# Side-chain preferences of a nanobody against ArsD

A helical proline lay at the heart of the site examined here, offering its nonpolar ring to a nanobody (VHH). The target was ArsD, the metallochaperone of a bacterial arsenite efflux transporter.

Target sequence: MATVEIYDPAMCCSTGVCGPSVDPALAQFSADVDWLGTAGVEVHRFGLSSEPGKFVENTEVGALLKDKGEEALPAVFVDGALRTTGRYPTRLELAEWTGAETERPGLPAAEQAESGGGCCAPGEC

Starting nanobody: QLQLQESGPGLVKPSETLSLTCTVSGGSDLIEYYLWSWIRQPPGKGLEWIGHILGNIHRRYNPSLENRVTISVDTSKNQFSLKLSSVTAADTAVYYCARDLGHHGHHYDFDYRGQGTLVTVSS

Structure prediction before any mutation:
Amino acid sequence: MATVEIYDPAMCCSTGVCGPSVDPALAQFSADVDWLGTAGVEVHRFGLSSEPGKFVENTEVGALLKDKGEEALPAVFVDGALRTTGRYPTRLELAEWTGAETERPGLPAAEQAESGGGCCAPGEC
Amino acid sequence: QLQLQESGPGLVKPSETLSLTCTVSGGSDLIEYYLWSWIRQPPGKGLEWIGHILGNIHRRYNPSLENRVTISVDTSKNQFSLKLSSVTAADTAVYYCARDLGHHGHHYDFDYRGQGTLVTVSS
Repeated sequence: MATVEIYDPAMCCSTGVCGPSVDPALAQFSADVDWLGTAGVEVHRFGLSSEPGKFVENTEVGALLKDKGEEALPAVFVDGALRTTGRYPTRLELAEWTGAETERPGLPAAEQAESGGGCCAPGEC
Repeated sequence: QLQLQESGPGLVKPSETLSLTCTVSGGSDLIEYYLWSWIRQPPGKGLEWIGHILGNIHRRYNPSLENRVTISVDTSKNQFSLKLSSVTAADTAVYYCARDLGHHGHHYDFDYRGQGTLVTVSS
């Protein structure tokens, strides 16, 4: 069973206090994380503002931040190996790295982002 | 009990550099494992976030100030510092250091904050 670790940038969207719109890429990734969970993949997400110590403890993440700043985030690890920086991986990439099945009917539509309160989709806030 | 104390000159001449130090004491927390912020409140105005630092791996500054701001940390002394260059009267404010828990909208959440120190920019 694979473990996915996600180091998110310090975004107000991850706290639910961003502007009125939702970034579709963040909404899609949140759905992908939920899908990984249903496939038995262990997923941990760490926000830079809420869990800064995690970014220090992972020296590879610390080095990325020092070298590239927040442009290095998000940083995504699968089973301890860095897979992507500066973007969220696609569902296909996640499936390949974790072994989870990709054959699912329909994906959630971004239009649910009308939650009005300036809601940010990913990170649950 | 964690305590934060600002120190530095209370009076700075225009065009010079404002320099403050925050000393973190009274706890077992390692300074490099938390996010530390500088904030200020000009007379009669709201709080303005200046920037934050996480160890030696991350710094971020308010875009309106970033060309004049440097924040640094000295882990051996449990201190972090602010330098604001080329000051004017508009930089007169009460300056606070704080341990940052993140923010919700414009509202910052801090679990520990210094009492603040007034810095006046005057010729």

Every structure and outcome below was computed, with each variant judged by its predicted interface and none by experiment. Numbering runs sequentially along each chain and follows no antibody scheme.

In the starting model, binder L35 in CDR1 and L54 in CDR2 rested against that proline, target P52. Binder Y33 and I57 covered the adjoining helical surface, while H58 and R60 met target E70. Each step was compared with the template, the best design up to that point.

## 1. H104W

H104W left predicted affinity essentially unchanged and was not kept. Neither histidine nor the larger tryptophan made a steady contact with ArsD from this CDR3 position, so the added aromatic surface apparently went unused.

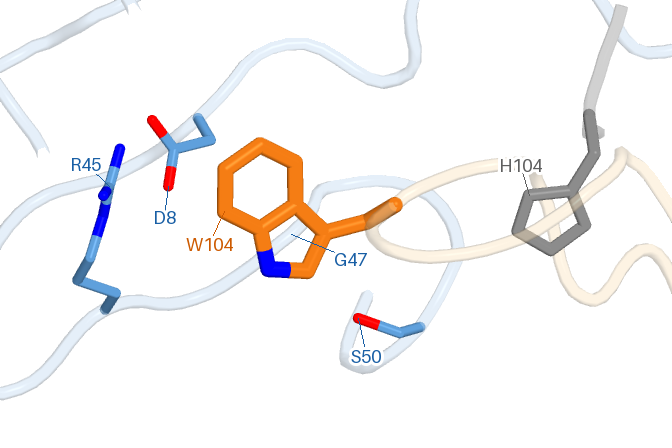
H104W near target D8, R45, G47 and S50, with the old binder laid onto the new pose, the old side chain gray, the new one orange and target residues blue. Dashes in these pictures mark polar contacts in a single prediction; the description keeps to bonds found in a majority of the models.

## 2. L54M

L54M was predicted to weaken binding greatly. The leucine had lain against target P52 and V56, whereas the methionine variant could not be placed with confidence. Methionine is also hydrophobic, but its longer, unbranched chain may have fitted this surface poorly.

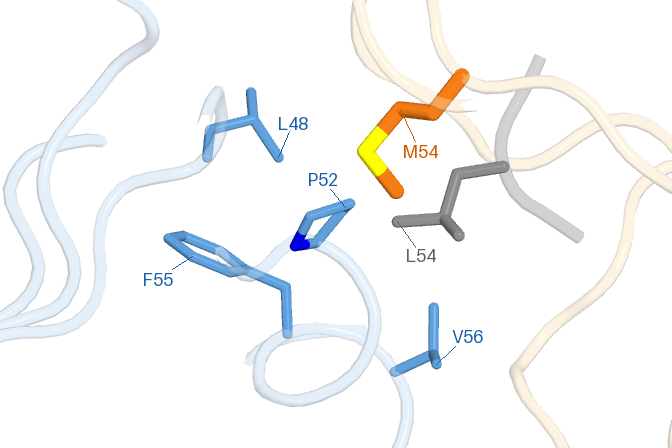
L54M beside target L48, P52, F55 and V56.

## 3. H104Y

With H104Y, expected affinity stayed about level, and the template stood. Tyrosine, like histidine and tryptophan, found no stable partner on ArsD, which suggested that this position lay outside the working interface.

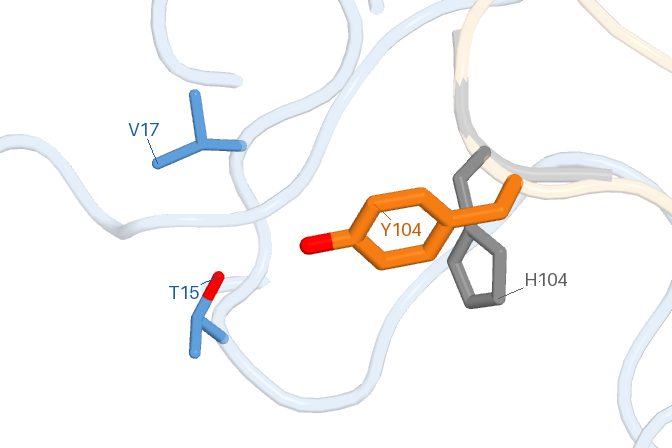
H104Y with target T15 and V17.

## 4. Y33R/L54I/R60G

Y33R/L54I/R60G gave a predicted loss. In the template, binder Y33 had leaned on target V56 and E57 and shared a backbone hydrogen bond with G53. Binder L54 had covered target P52 and V56, and R60 had formed a salt bridge with target E70. The variant had no reliable binding geometry, and the effects of removing a ring, moving a branch and rearranging charges could not be separated.

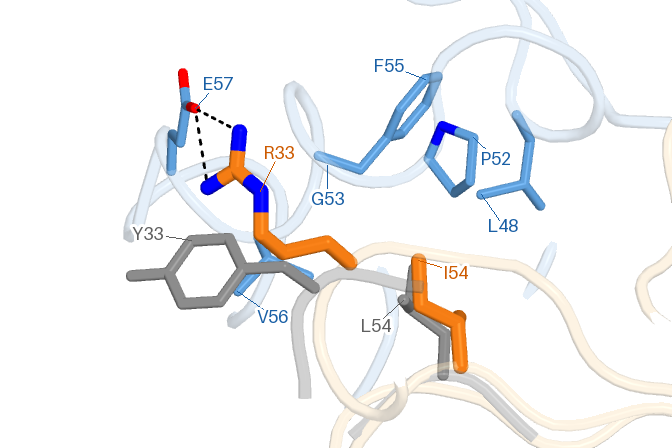
Y33R and L54I among target P52, G53, V56 and E57.

## 5. L54A

A large predicted loss followed L54A, and the nanobody's placement became uncertain. Alanine's methyl group was probably too short to cover target P52 and V56 as leucine had.

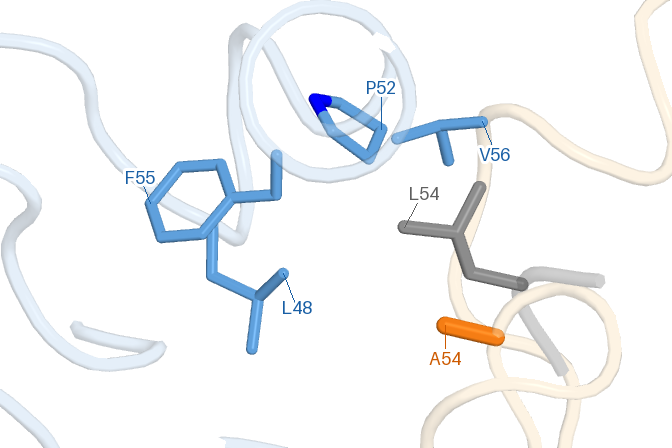
L54A facing target L48, P52, F55 and V56.

## 6. L35Y/H58G/R60K

L35Y/H58G/R60K was expected to reduce affinity sharply. Binder L35 had touched target P52, H58 had rested on target L48 and E70, and R60 had paired with that same glutamate. No dependable complex emerged for the variant. Glycine removed a packing side chain and tyrosine brought a hydroxyl toward a nonpolar surface, while lysine kept the charge, but the loss could not be assigned to any one of them.

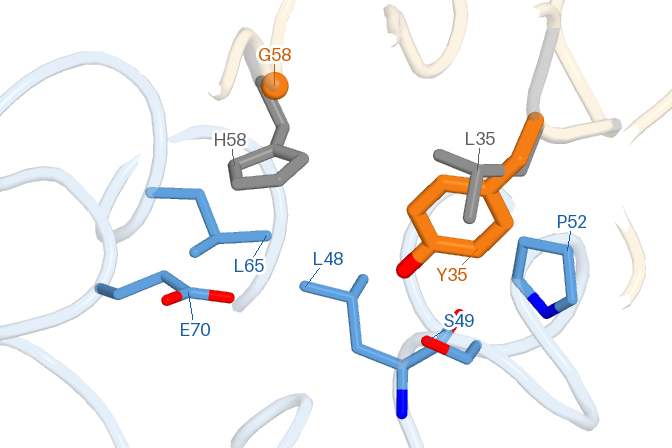
L35Y and H58G, laid onto the earlier design's pose, near target L48, P52 and E70.

## 7. I57M

I57M was predicted to weaken binding. This CDR2 isoleucine had nestled among target F55, V56, G62 and L65, and with methionine the model settled on no clear arrangement. A compact, β-branched side chain plausibly suited that patch better than a long, flexible one.

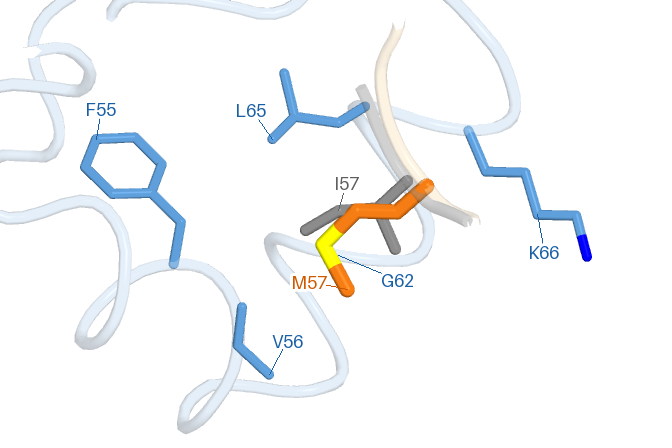
I57M with target F55, V56, G62, L65 and K66.

## 8. L54Y

For L54Y, the predicted loss was large. Leucine's contacts with target P52 and V56 gave way to an unreliable model, perhaps because the bulky phenol ring could not be accommodated against the helix.

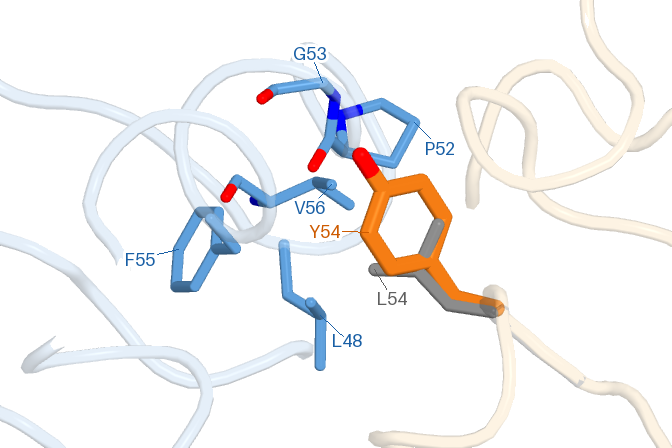
L54Y, laid onto the earlier design's pose, beside target P52, G53, F55 and V56.

## 9. I57F

I57F was expected to reduce affinity severely. The variant could not be positioned reliably, so its own contacts were unknown. The isoleucine had approached target G62, where the absence of a side chain lets a partner sit close to the helix, and a rigid ring may have prevented that approach.

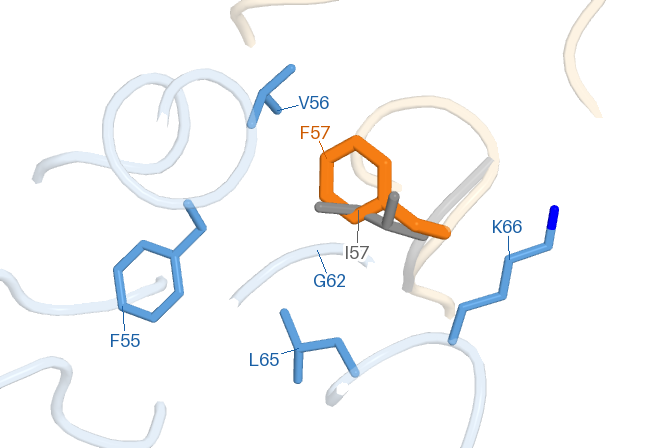
I57F, laid onto the earlier design's pose, near target F55, V56, G62 and L65.

## 10. L54F

L54F produced a large predicted loss, leaving the starting design as the template. No trustworthy geometry replaced leucine's packing against target P52 and V56. Tyrosine's hydroxyl was therefore unlikely to be the whole explanation in step 8. With smaller, unbranched and aromatic residues all disfavored, the position appeared to select for shape as well as hydrophobicity.

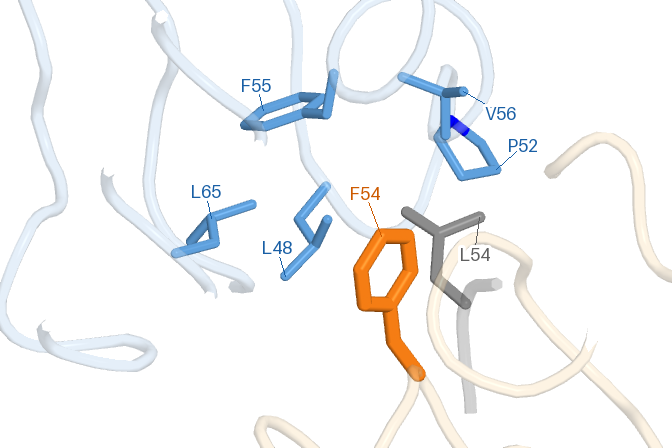
L54F among target L48, P52, F55, V56 and L65.

## 11. L35F

L35F was predicted to strengthen binding, and the variant became the template. Phenylalanine kept leucine's contact with target P52 and also reached target L48. Elsewhere, binder H58 gained a hydrogen bond to target E70. Broader nonpolar coverage, the new bond or both could have accounted for the gain.

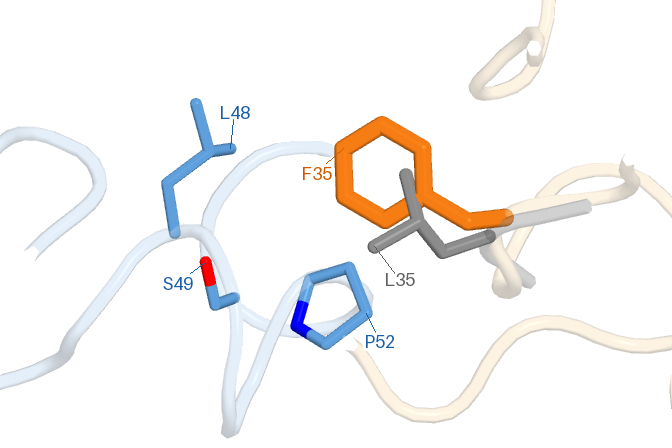
L35F beside target L48, S49 and P52.

## 12. N56D

N56D made no appreciable difference to predicted binding and was set aside. The CDR2 asparagine had only grazed target K66, whereas aspartate formed a salt bridge with it. Surface ion pairs often barely repay the cost of displacing water, which may have been the case here.

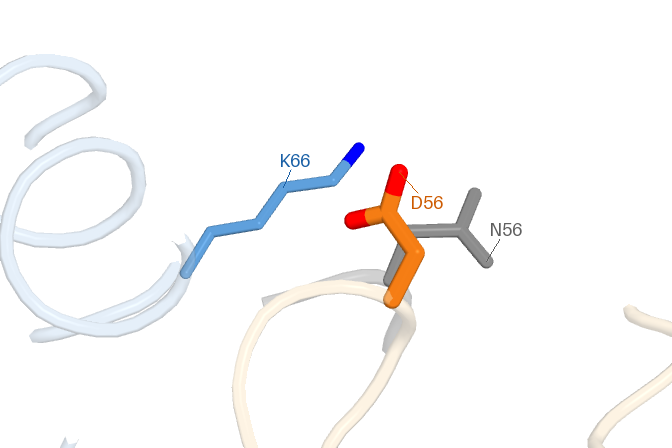
N56D with target K66.

## 13. D100E

D100E was expected to enhance affinity and was carried forward with L35F. Neither acidic residue held a steady target contact from this CDR3 position, so direct contacts did not explain the result. Binder H103 newly settled against target S49, hinting at an indirect effect on the loop.

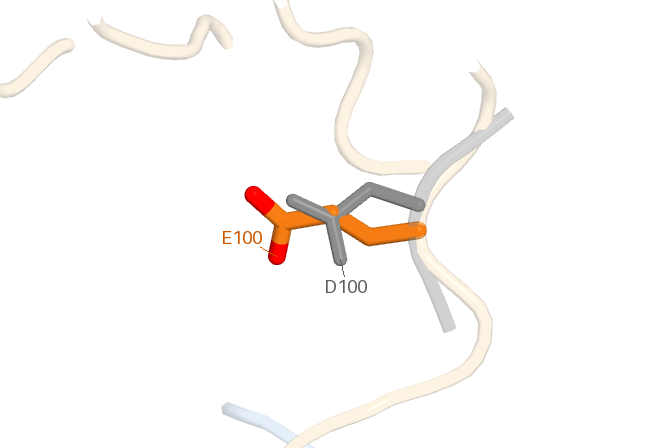
D100E, with no target residue near enough to be drawn.

## 14. N56D

On the L35F/D100E template, N56D was again neutral in the prediction and was not retained. A glancing contact with target K66 once more became a salt bridge, showing that a plausible new interaction need not improve a design.

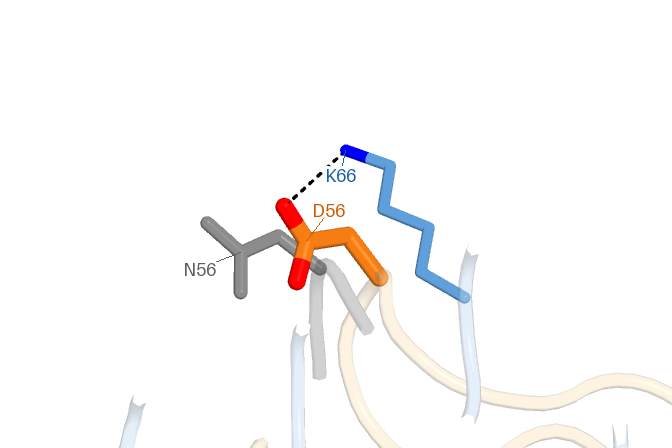
N56D opposite target K66.

## 15. L101A

L101A had little effect on expected affinity, so the template was unchanged. Both leucine and alanine merely brushed target S49 from CDR3. The salt bridge between binder R60 and target E70 disappeared without evident cost, suggesting that it was dispensable here or that its loss was offset.

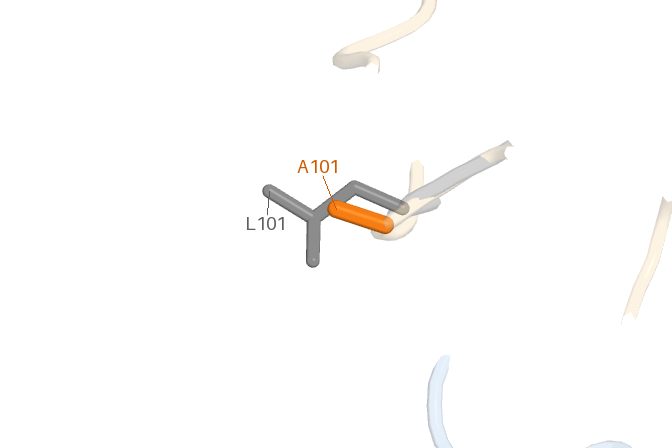
L101A, with no target residue within drawing distance.

## 16. F35I/N56D/L101A

F35I/N56D/L101A yielded a predicted gain and became the template. Binder I35 preserved phenylalanine's contacts with target L48 and P52, D56 paired with target K66, and A101 lightly touched target S49 and S50.

The nanobody also shifted on ArsD. Binder E100 now lay against target S49 and hydrogen-bonded to it, while H103 left that serine. Binder H58 gave up its hydrogen bond to target E70 and gained packing against L48. N56D and L101A had each been neutral alone, but F35I was never tested singly, so the gain could have come from isoleucine or from the combination.

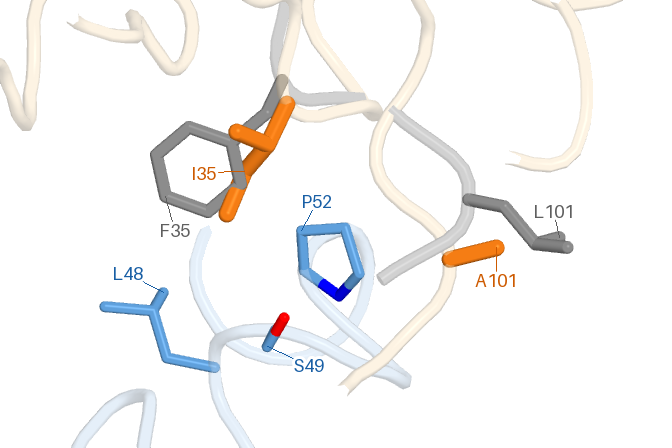
F35I and L101A near target L48, S49 and P52.

## The resulting design and its interface

The best design overall carried L35I/N56D/D100E/L101A and was predicted to bind far more strongly than the starting nanobody, with a confidently modelled interface.

Final nanobody: QLQLQESGPGLVKPSETLSLTCTVSGGSDLIEYYIWSWIRQPPGKGLEWIGHILGDIHRRYNPSLENRVTISVDTSKNQFSLKLSSVTAADTAVYYCAREAGHHGHHYDFDYRGQGTLVTVSS

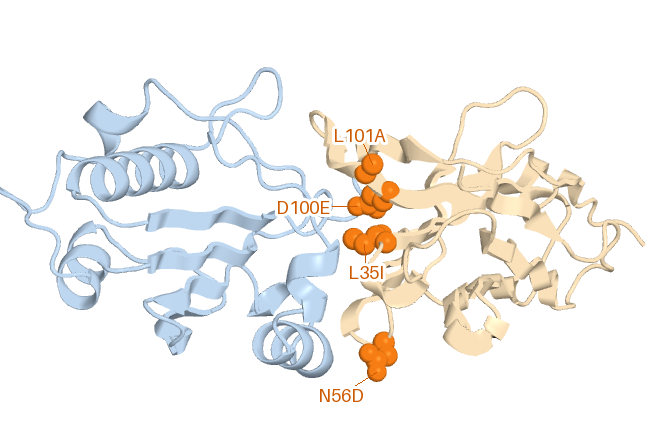
The whole final complex, with ArsD in pale blue, the nanobody in pale orange and the side chains of L35I/N56D/D100E/L101A as orange spheres.

The predictions favored branched aliphatic side chains against the helical face of ArsD: binder L54 on target P52 and V56, and binder I57 on target F55, V56 and G62, with a backbone hydrogen bond to K66. Binder Y33 flanked this core along target G53, V56 and E57. At binder position 35, the preferred designs had a nonpolar residue spanning target L48 and P52, either phenylalanine or, in the final combination, isoleucine.

Around the core, glutamate was favored over aspartate at binder position 100, and it ultimately joined the backbone of G102 in hydrogen bonding to target S49. Binder D56 and R60 complemented target K66 and E70, although neither salt bridge appeared decisive. Binder H103 and Y108 met target M11, H106 met target C120, and framework W49 met target G123, but none of these positions was varied.

The predictions gave no reason to enlarge binder position 104 or to keep a large side chain at 101. They argued most clearly against alanine, methionine or an aromatic ring at binder position 54, and against methionine or phenylalanine at 57, where hydrophobicity alone did not appear to be enough.